The starting design is a nanobody directed at the protein component of ribonuclease P from Clostridia.

Target sequence: MQHTQSLCENNRFRALYARGKSAAAPSLVVYARKNRLKTISRMGITCSVKLGGAVQRNRMRRRLREAYRLQESQFAPGYDIVIVARSRCMKCSFAALQRDMMELFSKLGLLKK

Starting nanobody: EVQLLESGGGEVQPGGSLRLSCAASGFTIDDYDMSWYRQAPGKQREWVSVILWQGMTFYAESVKGRFTISRDNAKNTLYLQMSSLRAEDTAVYYCAKKKEFAPGLGADDVEYWGQGTLVTVKP

Predicted structure:
């Protein structure tokens, strides 16, 4: 990760949920808010237990994290971000995940100028 | 169509417990963020708790540690387990279906309201 740290604290996600923005695609939902660090983003990934067992959910998290990592240079720093896997995430190609993620980040104004 | 039917309200002594239920129909409860709000006499409706479609839960500071939101997807029912009840918890409690994927804790972020169930904690 070039400028992204893990988003570990429930209070940060609560604040993001209370005051942030979201966009949805078939494979994922993105929640985002500007943070006060400005040069560092914080990113977390969540998967519902109803999407599968622990092995399947860990695989989904790895796919989404890798999709983020490979595109991070195009993302503006200074955001708190939560990515939520949807059921379509199990079935879509990695290229489709990357495309959906880029589309949502564009919609939310998270791309570098 | 969408219906939200609350139950489980009633009168309780301070320190007591109640479990509120909200039977949902017309949609699948775990596809949406679901929330509890309350309105005390003469006050604005306030947020109490939310359970996100993916399972995370958040609470208002005034109820954290005392209230637990949960759901039973097989019964399509939302719950609020209330314990250590205080006089200031006296209110009509509302089940709420939030707008699809909308963050936010305000009433404007709610799509459908239930009719409410009254909780009275004796002074």
């Amino acid at each position: 990760m070039q400028h992204t740290q893990s988003l570990c604290e429930n209070n940060r996600f609560r604040a993001l949920y209370a005051r942030g923005k979201s966009a949805a695609a078939p494979s994922l939902v993105v929640y985002a808010r500007k943070n006060r660090l400005k040069t560092i983003s914080r990113m977390g990934i969540t998967c519902s237990v109803k999407l599968g067992g622990a092995v399947q959910r860990n695989r989904m998290r790895r796919r989404l994290r890798e999709a983020y990592r490979l595109q991070e240079s195009q993302f503006a720093p200074g955001y708190d971000i939560v990515i939520v896997a949807r059921s379509r995430c199990m079935k879509c190609s990695f290229a489709a995940l990357q495309r959906d993620m880029m589309e949502l980040f564009s919609k939310l104004g998270l791309l570098k100028k | 169509e969408v219906q939200l039917l609350e139950s489980g309200g009633g009168e309780v002594q301070p320190g007591g417990s109640l479990r509120l239920s909200c039977a949902a129909s017309g949609f699948t409860i775990d596809d949406y963020d679901m929330s509890w709000y309350r309105q005390a006499p003469g006050k604005q409706r306030e947020w109490v708790s939310v359970i996100l479609w993916q399972g995370m839960t958040f609470y208002a500071e005034s109820v954290k540690g005392r209230f637990t939101i949960s759901r039973d997807n097989a019964k399509n029912t939302l719950y609020l387990q209330m314990s250590s009840l205080r006089a200031e918890d006296t209110a009509v409690y509302y089940c709420a279906k939030k707008k699809e994927f909308a963050p936010g804790l305000g009433a404007d972020d709610v799509e459908y309201w239930g009719q409410g169930t009254l909780v009275t904690v004796k002074p």

All structures and effects on binding described here are a prediction model's presumably reasonable estimates, not measurements. Residues are numbered sequentially along each chain, without an antibody numbering scheme.

All three CDR loops gather around the target's helical residue Y17. The binder's D33, L52, F58, K98, P103 and L105 pack against it, while D33 and the backbones of A102 and G104 form hydrogen bonds with it. Nearby, CDR2 covers the target's F13, and framework residue W47 meets the target's R14. The binder's W53 and F101 rest on the target's strands, and its D30 and D31 form salt bridges with the target's K50. This design is the first reference, meaning the best design so far, from which each variant is made and against which it is judged.

## W53L

What happens when leucine replaces the tryptophan in CDR2?

Predicted binding stays about the same, and the reference is kept. W53 packs against the target's V84, whereas the smaller leucine only grazes V84 and S48. The binder's neighbouring Q54 gains a hydrogen bond to the target's T46, which may offset the lost packing.

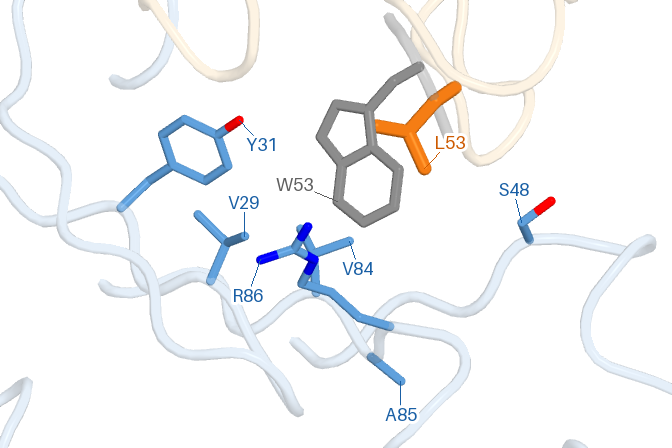
W53L, with the old side chain in gray, the new one in orange, and target residues including S48 and V84 in blue. The close-ups each come from a single predicted structure, whose polar contacts are dashed; the discussion ignores those that don't recur across predictions.

## F58S/K98Y/G104F

How does the design respond to F58S in CDR2 together with K98Y and G104F in CDR3?

Computed binding goes down sharply. In the reference, F58 lies against the target's F13, R14 and Y17, K98 packs against Y17, and G104 bonds to it backbone to backbone. The variant cannot be placed reliably on the target. Every mutation alters the surroundings of Y17, so none can be singled out.

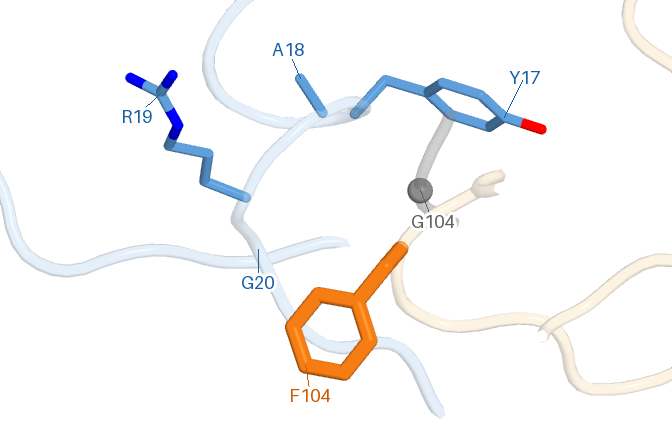
G104F overlaid on the reference pose, near target residues Y17 and A18.

## M56I

What does isoleucine do in place of methionine at CDR2 position 56?

It is predicted to weaken binding greatly. M56 rests against the target's F13, and with isoleucine no dependable binding arrangement emerges. Both side chains are hydrophobic, so shape probably matters: an unbranched, flexible methionine may settle against the ring where a branched residue cannot.

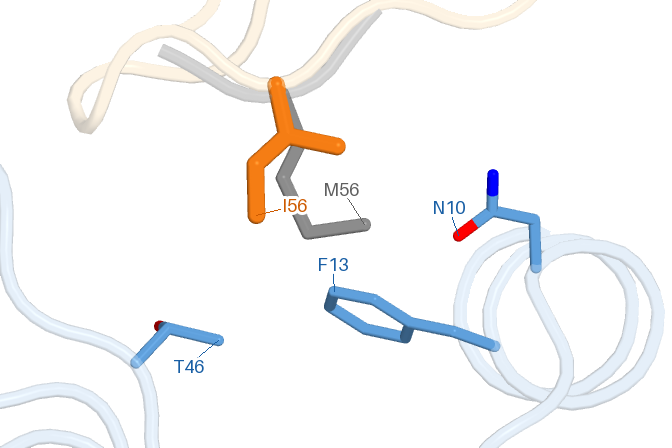
M56I overlaid on the reference pose, with target residues N10, F13 and T46.

## P103W

What follows when the CDR3 proline becomes tryptophan?

The modelled interface deteriorates severely. P103 nestles among the target's Y17, K21, S22 and Y31, where helix meets strands. The tryptophan's contacts are uncertain, but it is probably too large for this niche, and it gives up proline's restraint on the loop.

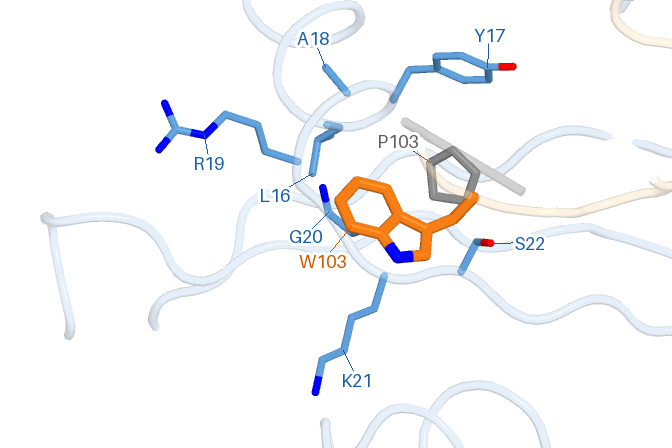
P103W beside target residues including Y17, K21 and S22.

## M34V/F101L/P103T

How does M34V in CDR1 fare alongside F101L and P103T in CDR3?

Predicted binding is far weaker, and the binder's position becomes uncertain. M34 has no steady contact with the target, but F101 lies on the target's A24, V29 and R86, and P103 fills the niche beside Y17. Disturbed CDR3 packing is a plausible cause, though an effect of M34V on the nanobody's own fold cannot be excluded.

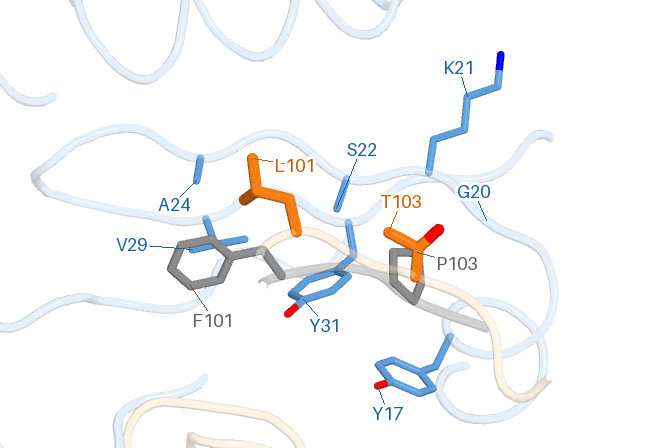
P103T and F101L overlaid on the reference pose, near target residues Y17, S22, A24 and V29.

## K98L

What is the effect of exchanging lysine for leucine at CDR3 position 98?

The mutation is predicted to diminish binding substantially. K98 lies against the target's Y17, and the variant has no trustworthy pose to compare. Leucine keeps some hydrocarbon surface but lacks lysine's reach and charged tip, either of which may matter here.

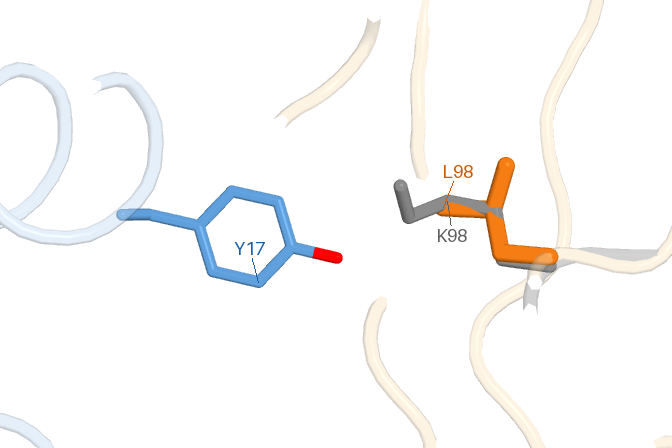
K98L overlaid on the reference pose, next to the target's Y17.

## G104I

How does binding change with isoleucine at CDR3 position 104?

Computed binding drops steeply. G104 comes close enough to the target's Y17 for their backbones to share a hydrogen bond. The variant's placement is unresolved, but a branched side chain could obstruct that approach or disfavor a turn that glycine makes easily.

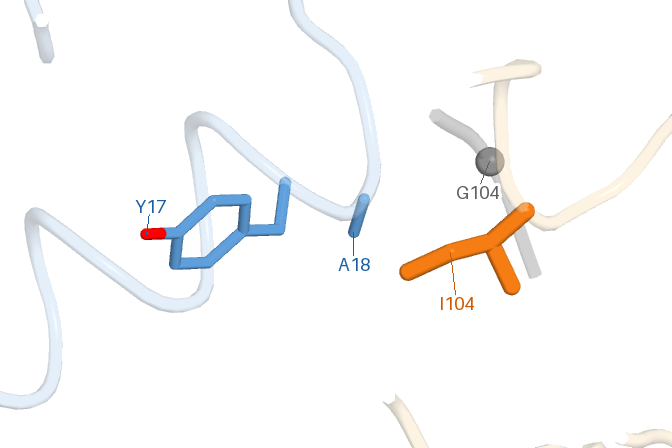
G104I with target residues Y17 and A18.

## D31L/Y59A/G104A

What comes of combining D31L, Y59A and G104A, one in each CDR?

The modelled interface deteriorates badly, leaving no reliable pose. D31L removes the charge that pairs with the target's K50, Y59A trims a residue that only brushes the target's R14, and G104A adds a methyl group where the backbone meets Y17. The result fits a need for glycine at 104, but does not show that alanine alone is harmful.

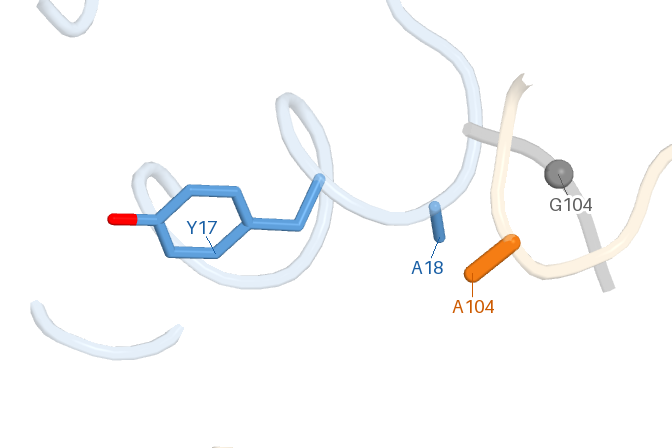
G104A beside the target's Y17 and A18.

## M56L

How does leucine compare with methionine at CDR2 position 56?

Binding is predicted to be much weaker. Methionine's contact with the target's F13 gives way to an uncertain arrangement. Leucine branches farther from the backbone than isoleucine, yet both fare poorly, which suggests that this spot favors methionine's length and flexibility.

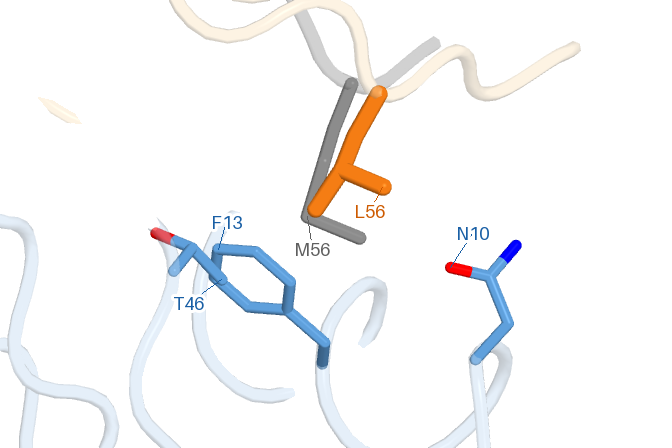
M56L near target residues N10, F13 and T46.

## F101L

What does F101L in CDR3 do on its own?

Computed binding goes down, though less drastically than with M34V/F101L/P103T. F101 spreads over the target's A24, V29 and R86 while its backbone bonds to S22. Leucine's contacts cannot be assigned with confidence, but it probably covers this patch less well than a broad, flat ring.

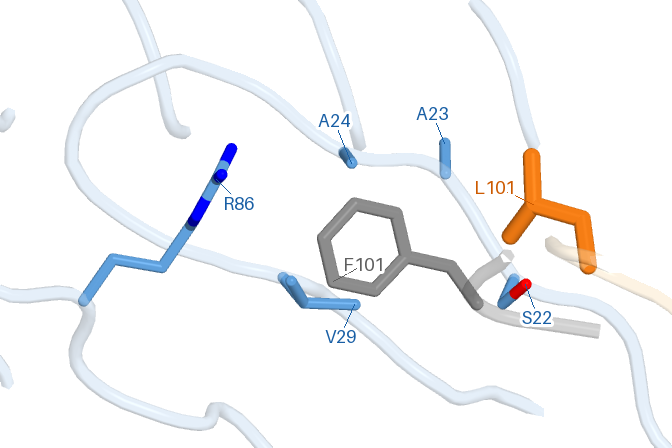
F101L overlaid on the reference pose, with target residues S22, A24, V29 and R86.

## E100P

What happens when proline replaces glutamate at CDR3 position 100?

The mutation is predicted to strengthen binding, and this variant becomes the reference. Neither residue touches the target steadily. Elsewhere, the binder's D30 gains a backbone hydrogen bond to the target's K50, and the binder's V50 now packs against Y17. The effect therefore appears indirect, perhaps because proline holds CDR3 in a shape suited to binding.

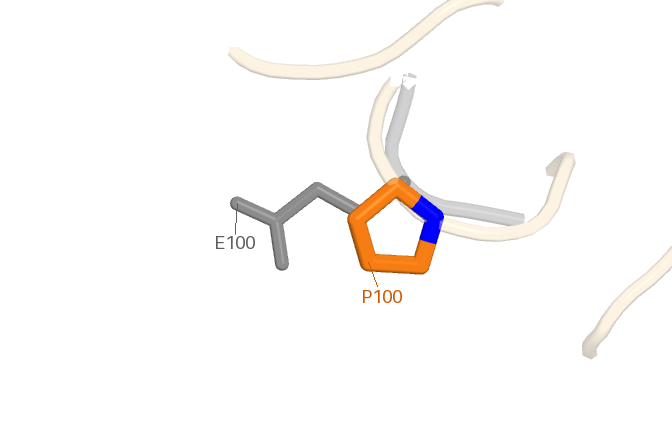
E100P, with no target residue close enough to be drawn.

## W53F/K98L/L105F

How does the design fare with W53F in CDR2 plus K98L and L105F in CDR3?

Predicted binding is far weaker, with no well-defined complex. In the current reference, W53 contacts the target's V29 and V84 and forms a hydrogen bond with Y31, which a phenylalanine side chain cannot donate. K98 meets Y17, and L105 covers Y17 and A18. K98L alone is very damaging in the starting design and may suffice here, so the other mutations cannot be judged separately.

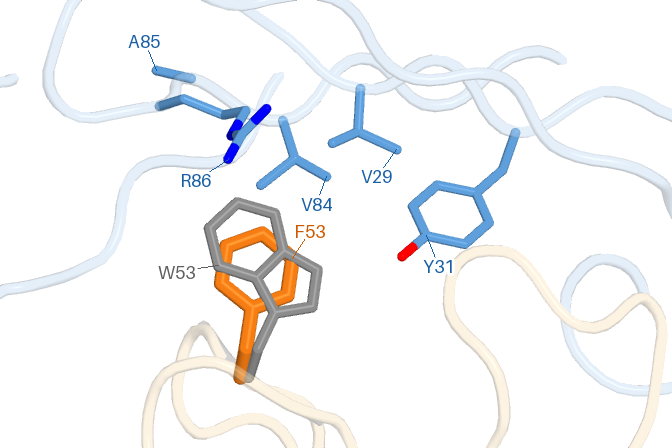
W53F overlaid on the reference pose, among target residues V29, Y31 and V84.

## D33Y

What results from a tyrosine in place of aspartate at CDR1 position 33?

Computed binding falls a long way. D33 both touches the target's Y17 and forms a hydrogen bond with it, whereas the tyrosine variant finds no convincing fit. A bulky ring probably cannot reproduce the short aspartate's bond in such crowded surroundings.

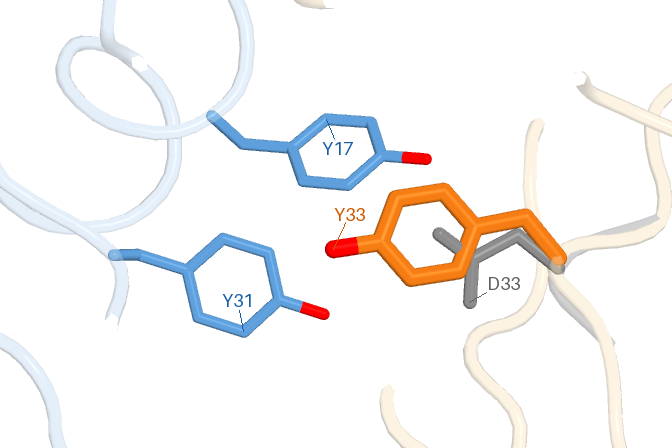
D33Y overlaid on the reference pose, with the target's Y17 and Y31.

## D30G/Y59R/L105H

What is the combined effect of D30G in CDR1, Y59R in CDR2 and L105H in CDR3?

Together they are predicted to diminish binding greatly. D30G removes a salt bridge to the target's K50. Y59R brings positive charge to a position whose backbone now bonds to the target's R14, and L105H makes the residue covering Y17 and A18 more polar. Any of these could contribute, and the variant's pose is too uncertain to tell them apart.

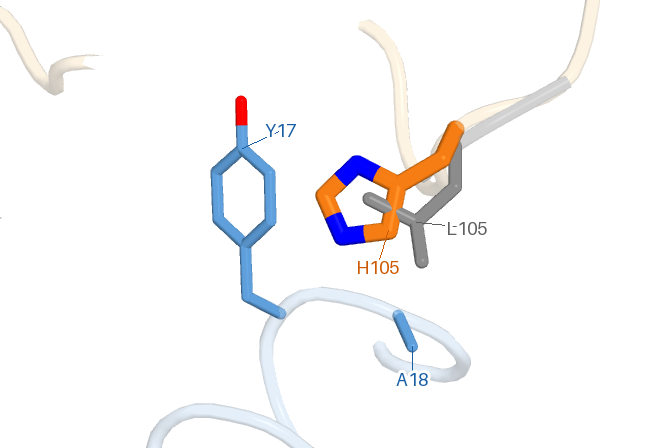
L105H overlaid on the reference pose, beside target residues Y17 and A18.

## Y59E/A107E/D109P

How does Y59E in CDR2 fare when joined by A107E and D109P in CDR3?

The modelled interface improves, and all three mutations join E100P in the reference. E59 keeps the backbone hydrogen bond to the target's R14, while positions 107 and 109 make no steady target contact before or after. The binder's K98 switches from packing against Y17 to hydrogen bonding with it. Glutamates may suit this positively charged target, and proline may steady the loop, but the contacts do not reveal which mutation matters.

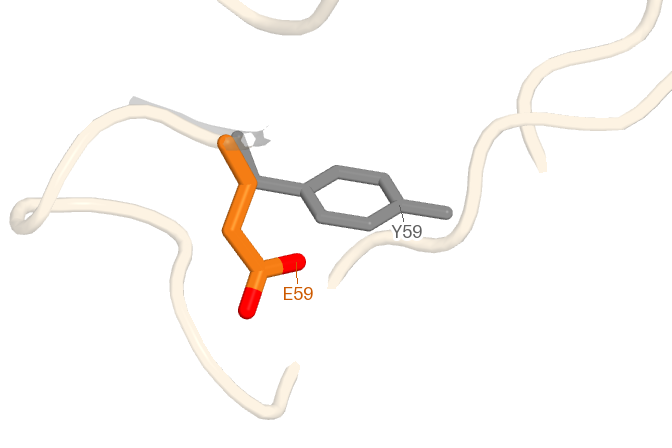
Y59E, with no target residue near enough to appear.

## G104E

What does glutamate do in place of the glycine at CDR3 position 104?

It is predicted to weaken binding severely. Glycine's backbone bond to the target's Y17 can no longer be traced, because the binder has no secure placement. Since both isoleucine and glutamate fare badly as single mutations, the likely problem is side-chain bulk or lost backbone freedom, whatever the charge.

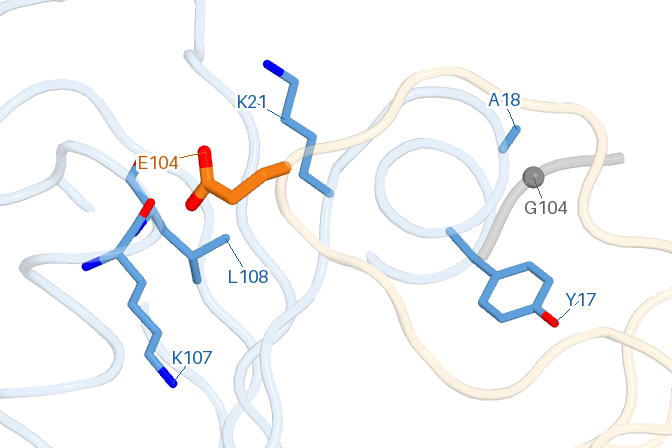
G104E overlaid on the reference pose, near target residues Y17, A18 and K21.

## Q54I

What changes when glutamine at CDR2 position 54 becomes isoleucine?

Computed binding goes up, and Q54I is carried into the reference. The glutamine lies against the target's V84, whereas isoleucine rests on the target's loop residue S48. A compact hydrophobic side chain may be easier to bury here than a polar amide, although the exchange of contacts does not by itself explain the gain.

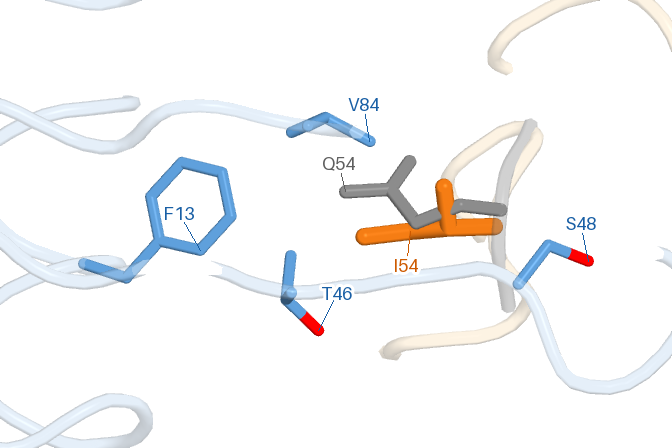
Q54I with target residues F13, T46, S48 and V84.

## P103Y

How does the design respond to tyrosine at CDR3 position 103?

Predicted binding is much weaker, so the reference stands. P103 still sits among the target's Y17, K21, S22 and Y31, and no credible arrangement is found for its replacement. As with tryptophan, a large aromatic ring probably overfills the niche or lets the loop change shape.

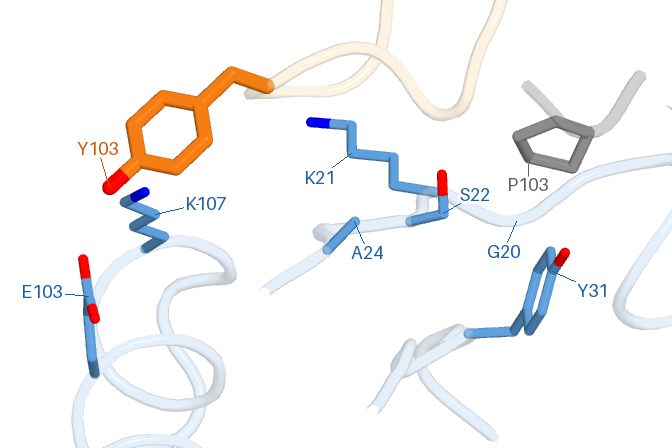
P103Y overlaid on the reference pose, near target residues K21, S22 and Y31.

## The resulting design

The best design overall carries Y59E/E100P/A107E/D109P together with Q54I. Its predicted binding is far stronger than that of the starting design, and its interface is modelled with confidence.

Final sequence: EVQLLESGGGEVQPGGSLRLSCAASGFTIDDYDMSWYRQAPGKQREWVSVILWIGMTFEAESVKGRFTISRDNAKNTLYLQMSSLRAEDTAVYYCAKKKPFAPGLGEDPVEYWGQGTLVTVKP

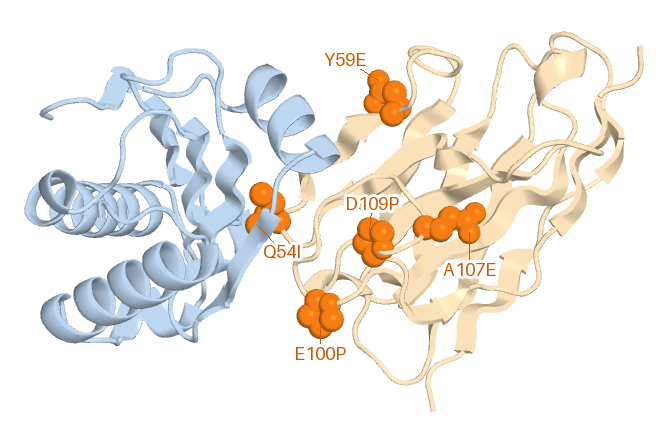
The whole final complex, with the target in pale blue, the binder in pale orange, and side chains that differ from the start as orange spheres.

The predictions favor a binder that closely encloses the target's Y17, with a short hydrogen-bonding aspartate at binder position 33, lysine at 98, a compact proline at 103 and glycine at 104. On either side, they favor a flexible methionine at 56 against the target's F13 and an aromatic ring at 101 over its strands. The binder's F58 and L105 add hydrophobic packing, and its D30 and D31 pair with the target's K50, though these positions are varied only in combinations.

There is more freedom around this core. Binder position 53 tolerates leucine in the starting design, and 54 does better with isoleucine than with glutamine. Proline is favored at 100, away from direct contact, and Y59E/A107E/D109P is favored as a set. The changes to avoid, according to the predictions, are large rings at 33 or 103, bulky side chains at 104, branched residues at 56, and leucine at 98 or 101.